# Reading a minibinder interface on a DUF3298 protein

The target is a DUF3298 domain-containing protein from the Xanthomonadaceae, and the sequence used here may be just one domain of it. The site is largely a helical face, mixing charged, polar and hydrophobic side chains, with an adjoining patch of strand.

Target sequence: MWLPGRGEMLTAERLVPSAEGWQVVARQVAEQLAASAQVRAIDGALSPQERKSLLDSALRMIDEGTGPDPANFAQFEPVPAPDGRIAALRFVFPPYQVGPYADGVQYAQVPAATLLPYVAGEYQALFVQ

Starting binder, 63 residues: QKEDEEGNEWVEDDGITYYFDGKQVRKLLEAFIKSVEEGDTSFFSERMIRIILKLLIKILKRQ

Modelled complex:
């Protein structure tokens, strides 16, 4: 994520420097992606068993693609509040990382309140308090 | 899309915060109501049902 006021590229590892923080982020993201997968599965003209099978497959891929390694969360962008501070981070997952290729790019948002306990001190002021 | 913007919601359950755009909210609520009418909600996990109920409560409080 580019920080124009600081003239730097902020990486996931610098933003959240602790393993505990990545466990929290990974769980938040995995559960949100699972909920989104359930919403997508509703649209099929499929039997209940076929919907369950598609959902189970998506859930497995989510588990595999969202381990608590910052490399899995390398692509993210700010969701601005009206005052210009960060209200949430939107993580971007390329096709196939957290679902089948046909589902395309996937997104998950993690709110500032969830992130702040784990955000490095020098970056906390970027977020809505 | 305007529909997505007008119905966006944050919902908390078991320490997890969920974000849904307006399209997702409507789709989830409509599908759940239809499942109840048909007498089979087994597609929805207990967690998802709690999330749906919390979404309904937030919508009712705005009216």

The structures and all effects on binding are a prediction model's best guesses, and none has been measured.

The binder's second strand, around residues 16 to 20, lies against the target helix from R27 to A35 and also reaches the target's Q109 and P111. The binder's two helices and the loop before the second cover the target from E31 to I42.

Each trial makes two swaps in the binder and is compared with the current lead, the best design so far. Because swaps come in pairs, any explanation is an inference.

## The second strand and the helical contacts

Trial 1 makes Y19A and F43R, which together are expected to hurt. The binder's Y19 rests on target Q109, which alanine hardly reaches. Its F43 nestles among target Q38, A41, I42, R51 and L55, whereas arginine gives up that packing and brings a positive charge near R51. Lost surface and repulsion may both contribute.

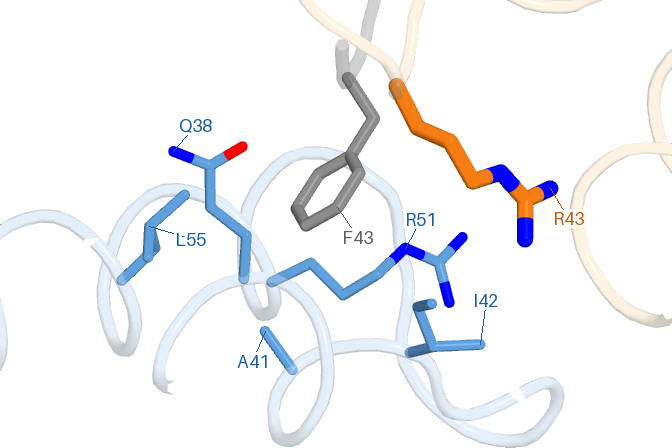
F43R beside target Q38, A41, I42, R51 and L55, with the old side chain gray, the new one orange and target residues blue. In every panel, a dashed line is a polar contact in that particular model; the description keeps to bonds found in a majority of the models.

Trial 2, Y19F with K27G, is predicted to weaken binding. Phenylalanine keeps the contact with target Q109 and adds Q32. The binder's K27, however, lies across target V39 and I42 and hydrogen-bonds to the V39 backbone, and glycine does neither. Glycine also tends to destabilize helices, making it the likelier culprit.

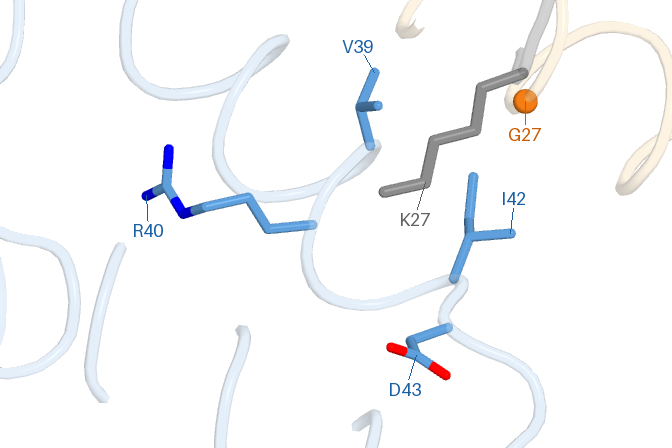
K27G with target V39, R40, I42 and D43.

In trial 3, Y18F and Y19F are expected to help. Each swap removes only a hydroxyl, and the rings keep their target partners: E31, Q32 and A35 for position 18, and Q109 for position 19. Phenylalanine may be easier to bury, but the contacts show no clear cause. Both swaps enter the current lead.

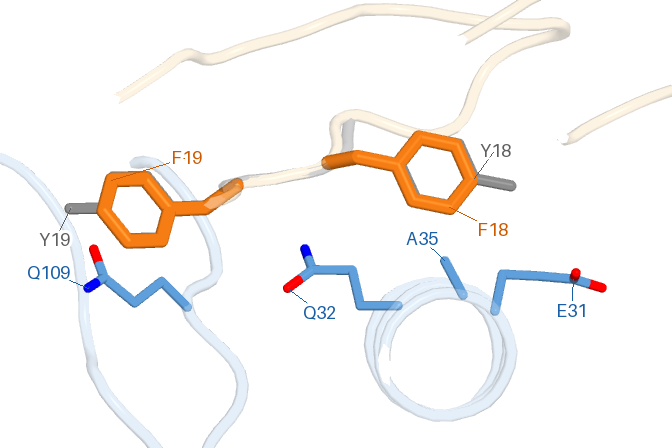
Y18F and Y19F with target E31, Q32, A35 and Q109.

Trial 4 pairs F20L with L28F and is predicted to weaken binding greatly. The binder's F20 covers target A35, a contact leucine fails to hold. The new ring at 28 touches target I42 as well as V39, evidently without compensating. A small alanine leaves room on a helix surface that a broad ring may fill better than leucine.

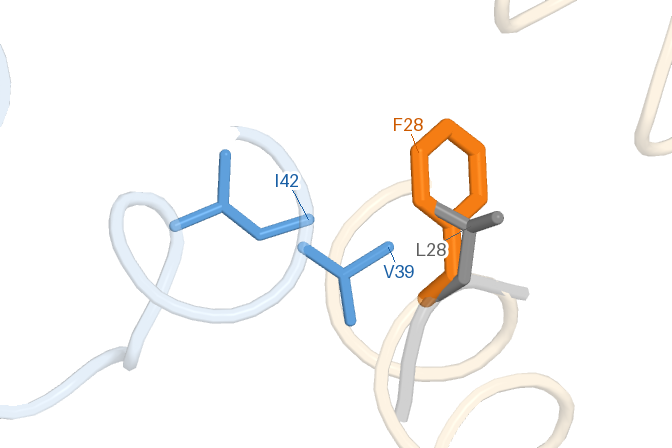
L28F with target V39 and I42.

## The loop at 43 and the polar contacts

Trial 5 brings F19Y and F43L, and the pair is expected to hurt. Either ring at 19 sits on target Q109. In the current lead, F43 packs against target Q38, A41, R51 and L55 and makes a backbone hydrogen bond to Q38, while leucine merely grazes R51. The loop contacts therefore look like the main loss here.

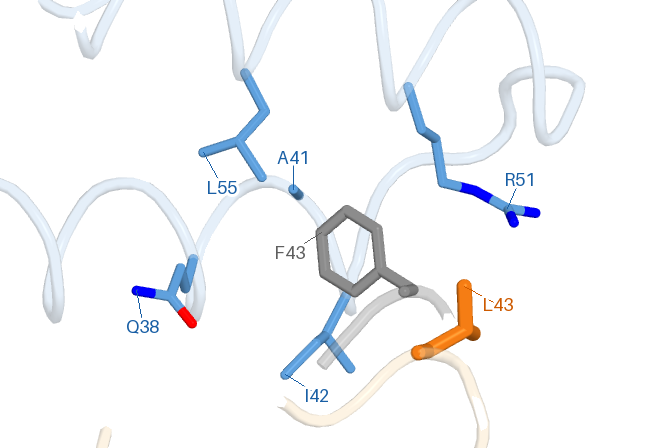
F43L with target Q38, A41, I42, R51 and L55.

With T17L and R47Y, trial 6 is expected to hurt badly. The model cannot place this binder with confidence, so there are no new contacts to read. In the current lead, T17 makes backbone hydrogen bonds to target Q28 and Q32 and touches P111, while R47 forms a salt bridge with target E31. Tyrosine cannot supply that charge, though either swap could be responsible.

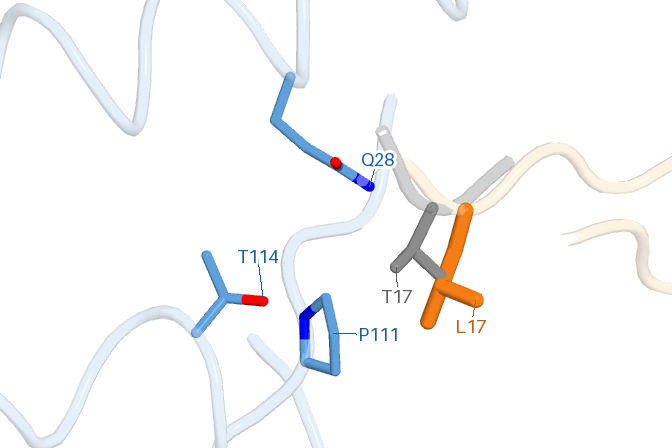
T17L with target Q28, P111 and T114.

Trial 7 introduces F18H and Q24F, for a large predicted weakening of binding. Again the binder's placement is uncertain. Histidine puts a smaller, polar ring where F18 covers target E31, Q32 and A35, and phenylalanine adds bulk where Q24 meets target V39. Either might disturb the fit.

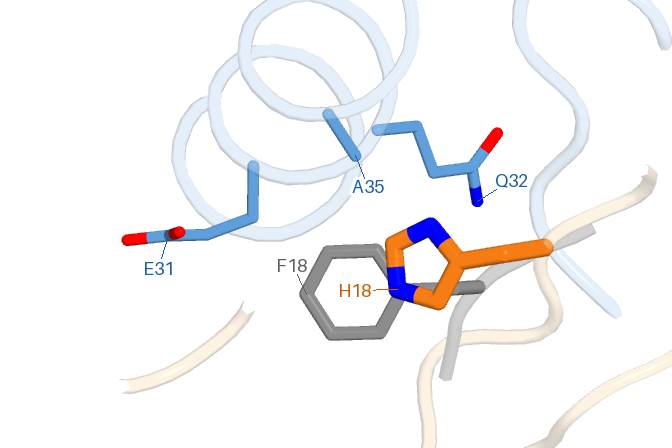
F18H with target E31, Q32 and A35.

Trial 8 combines F19R and R47E and is predicted to weaken binding. Arginine at 19 trades ring packing for a hydrogen bond to target Q109. Glutamate at 47 loses the salt bridge, as expected for an acid facing the acidic target E31. The binder's D14 gains a salt bridge to target R27, but its W10 leaves the target's strand patch. New polar bonds do not necessarily repay what is lost.

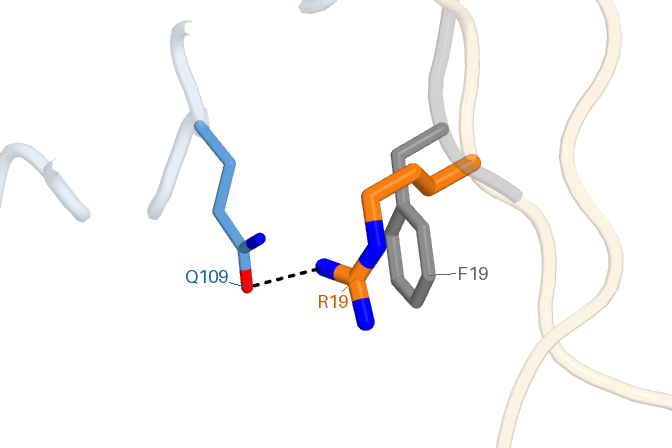
F19R with target Q109.

## The amino terminus, the second helix and the strand backbone

Trial 9, Q1S plus I52A, is predicted to strengthen binding. Neither position holds a steady contact with the target, before or after. Elsewhere, the binder's Q24 gains a hydrogen bond to target S36, and its S45 gains one to target Q38. Binder R47 is no longer close to the like-charged target R27, while binder L28 loses its packing on V39. The effect seems indirect, perhaps a shift in how the binder settles. Both swaps join the current lead.

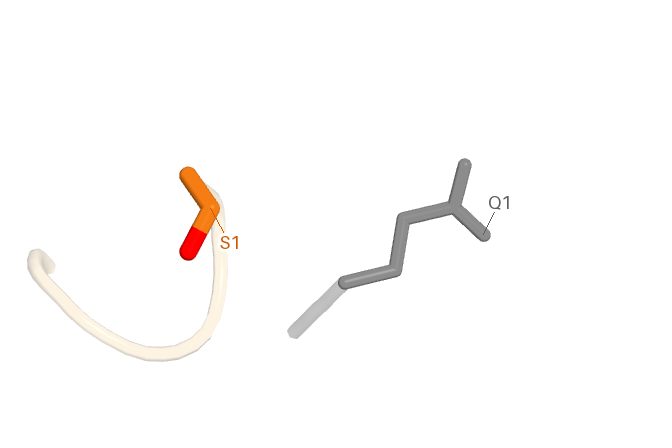
Q1S, with the old binder laid onto the new pose and no target residue near enough to draw.

Trial 10 makes T17S and M48L, with little predicted effect on binding. Serine keeps the backbone hydrogen bond to target Q28 and the contact with P111, and adds a backbone bond to Q32. Leucine at 48 holds target Q38 but lets go of A35, and the binder's K27 loses its bond to the V39 backbone. These changes may be minor or may cancel.

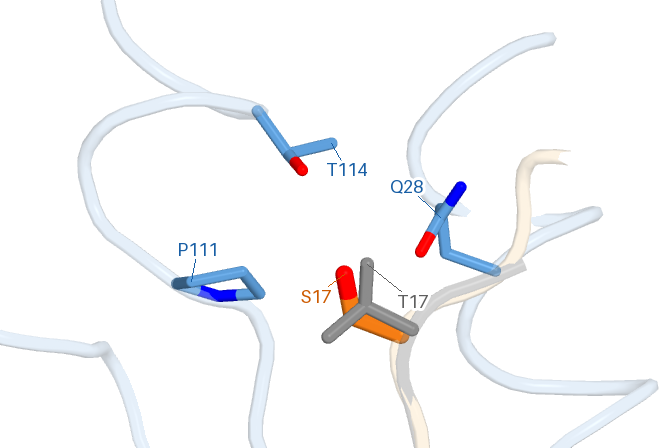
T17S with target Q28, P111 and T114.

For trial 11, T17W and F18Y, the expected effect is again about neutral. Tryptophan, like serine, makes backbone bonds to target Q28 and Q32 and touches P111. Since such different side chains fit, position 17 probably contributes mainly through its backbone. Tyrosine at 18 keeps the same target partners as phenylalanine, suggesting that the ring matters more than the hydroxyl.

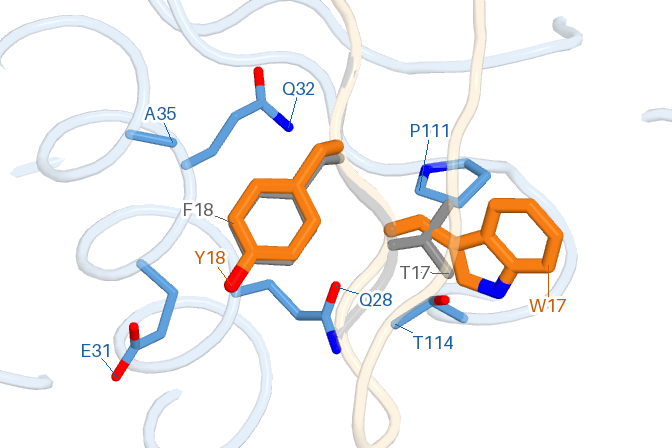
T17W and F18Y with target Q28, E31, Q32, A35, P111 and T114.

Trial 12 tries K27Y and M48H and is expected to hurt severely. Tyrosine still touches target V39, but loses the packing on I42 and lysine's hydrogen bonds to the backbone of both. Histidine keeps methionine's contacts with target A35 and Q38 and hydrogen-bonds to Q38, while the binder's S45 loses its own bond there. As with glycine earlier, removing the lysine is a plausible cause, though a polar ring at 48 may add to the cost.

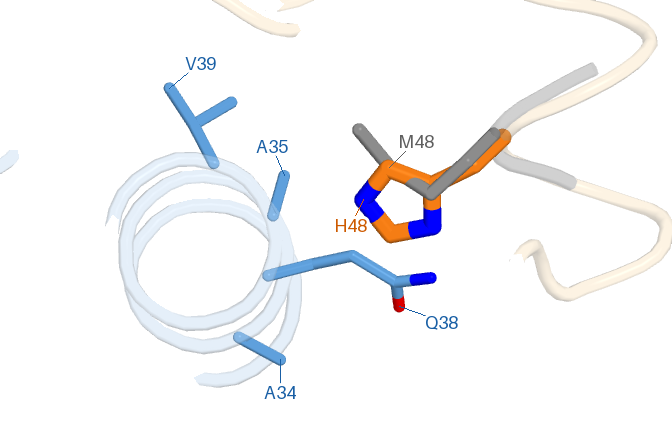
M48H with target A34, A35, Q38 and V39.

## The aromatic side chains

In trial 13, F20H and F43W are predicted to weaken binding sharply. Tryptophan keeps F43's contacts with target A41 and I42 and extends to R51 and L55. Histidine at 20 only brushes target A35, and the binder's W10 comes away from target A88, Q109 and P111. This echoes trial 4, where loosening the contact with A35 also accompanies a large predicted loss.

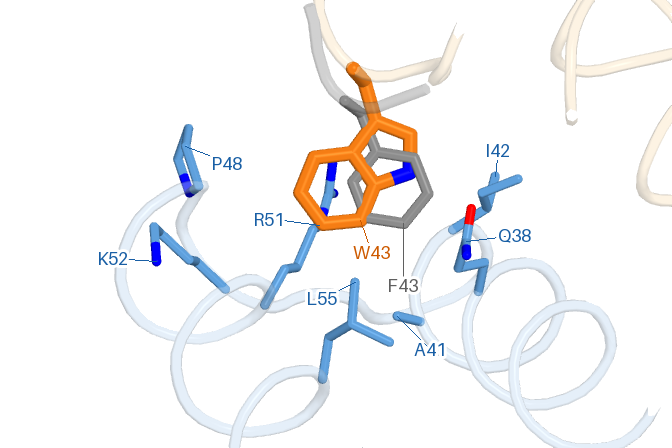
F43W with target Q38, A41, I42, P48, R51, K52 and L55.

Trial 14, W10Y with M48L, is expected to hurt. Tyrosine does not hold tryptophan's contacts with target A88, Q109 and P111, and leucine makes only glancing contact with target Q38 and V39. The binder's F20 also slips off target A35, and its Q24 loses the bond to S36. M48L is tolerated in trial 10, so the cause may be W10Y or the combination.

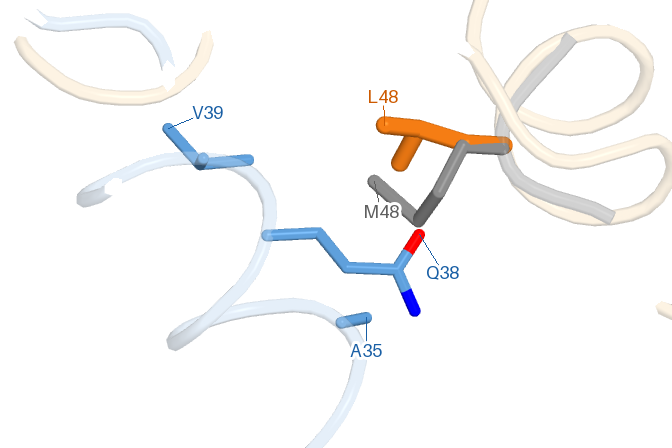
M48L with target A35, Q38 and V39.

Trial 15 applies F19Y and F43L to the current lead, and predicted binding is essentially unchanged. Tyrosine preserves the backbone bond to target Q32 and the packing on Q109. Leucine exchanges target A41 and I42 for R51. The same pair is unfavorable in trial 5, but F43 has a smaller footprint in this lead and so may have less to lose. A swap's effect depends on its background.

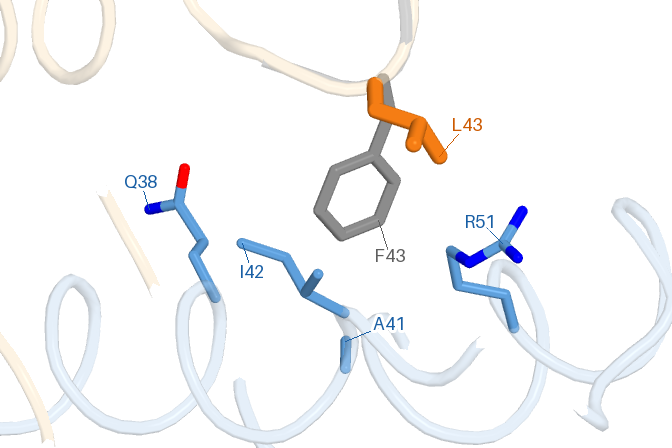
F43L with target Q38, A41, I42 and R51.

## The two strands and their flanking helices

Trial 16 joins T17I to R47W and is predicted to weaken binding. Isoleucine keeps threonine's contacts with target Q28 and P111. Tryptophan settles on target A35 and Q38 but gives up the salt bridge to E31, and the binder's S45 loses its bond to Q38. With position 17 behaving as before, losing the arginine is the likelier explanation.

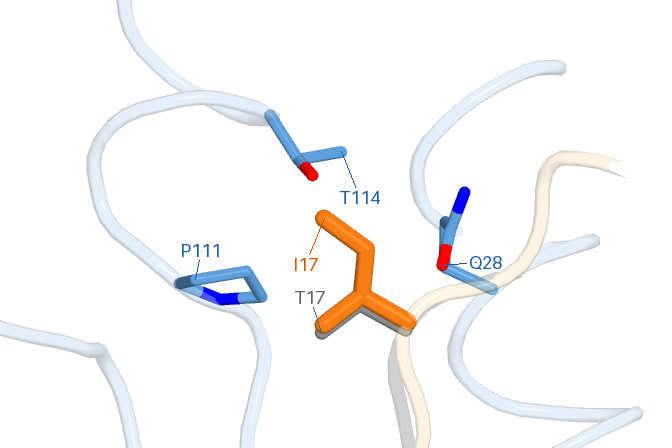
T17I with target Q28, P111 and T114.

Trial 17, W10I and F19Y, is expected to make little difference. Isoleucine has no lasting contact with the target patch that W10 covers, while tyrosine packs against target Q32 and Q109. The W10 contacts thus seem dispensable here, so their loss alone is a weak explanation for trials 8, 13 and 14.

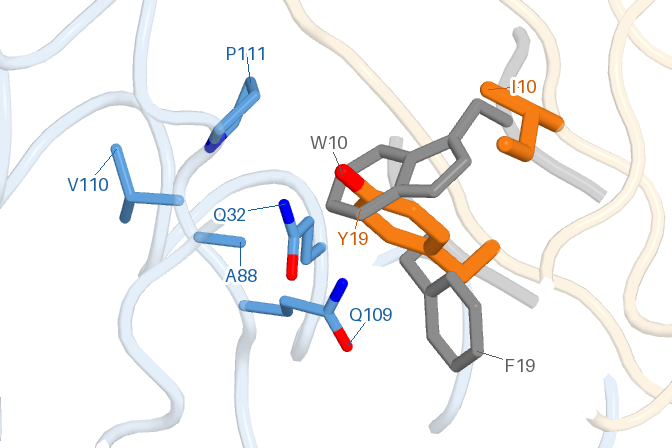
F19Y and W10I with target Q32, A88, Q109, V110 and P111.

In trial 18, K27E and L28F are expected to hurt. Phenylalanine rests on target V39, which leucine scarcely reaches in the current lead. Glutamate, though, loses all of K27's contacts with target V39 and I42. Unlike lysine, its charged side chain cannot donate hydrogen bonds to backbone carbonyls, which may explain the result.

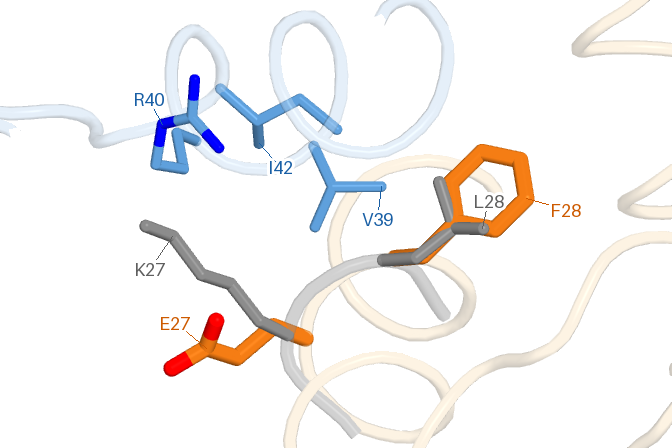
K27E and L28F with target V39, R40 and I42.

## What this target wants

The best design overall comes from trial 9 and carries Q1S, Y18F, Y19F and I52A. It is predicted to bind much more strongly than the starting binder, and the model is confident of its interface.

Final binder: SKEDEEGNEWVEDDGITFFFDGKQVRKLLEAFIKSVEEGDTSFFSERMIRIALKLLIKILKRQ

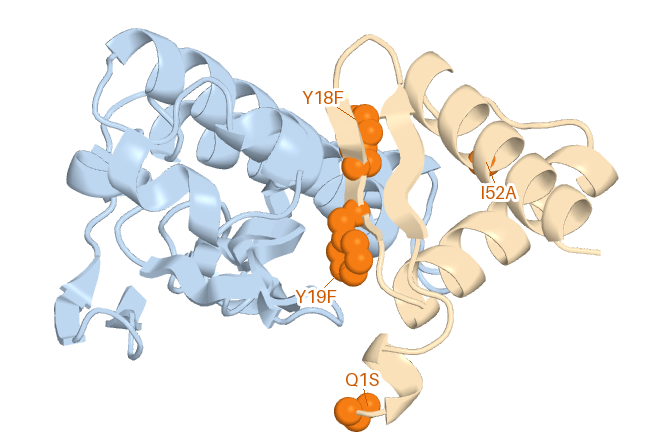
The whole final complex, with the target pale blue, the binder pale orange and side chains that differ from the start as orange spheres.

The predictions favor an aromatic second strand on the binder: phenylalanine, or possibly tyrosine, at 18 over target E31, Q32 and A35, either ring at 19 against target Q109, and phenylalanine at 20 over target A35. Binder position 17 tolerates varied side chains while its backbone bonds to target Q28.

They also favor two long, positive side chains on the binder: K27, which lies on target V39 and I42 and bonds to their backbone, and R47, which pairs with target E31. Every pair of swaps that removes either is predicted to weaken binding. The binder's Q24 and S45 add hydrogen bonds to target S36 and Q38. Positions 43 and 48 appear to suit hydrophobic side chains, with phenylalanine and methionine the safest choices, while W10 can be replaced in at least one setting.

The predictions argue against histidine at binder positions 18, 20 and 48, leucine at 20, alanine or arginine at 19, phenylalanine at 24 or 28, positive charge near target R51 and negative charge facing target E31. Each of these warnings rests on paired swaps, so none is established for a single residue.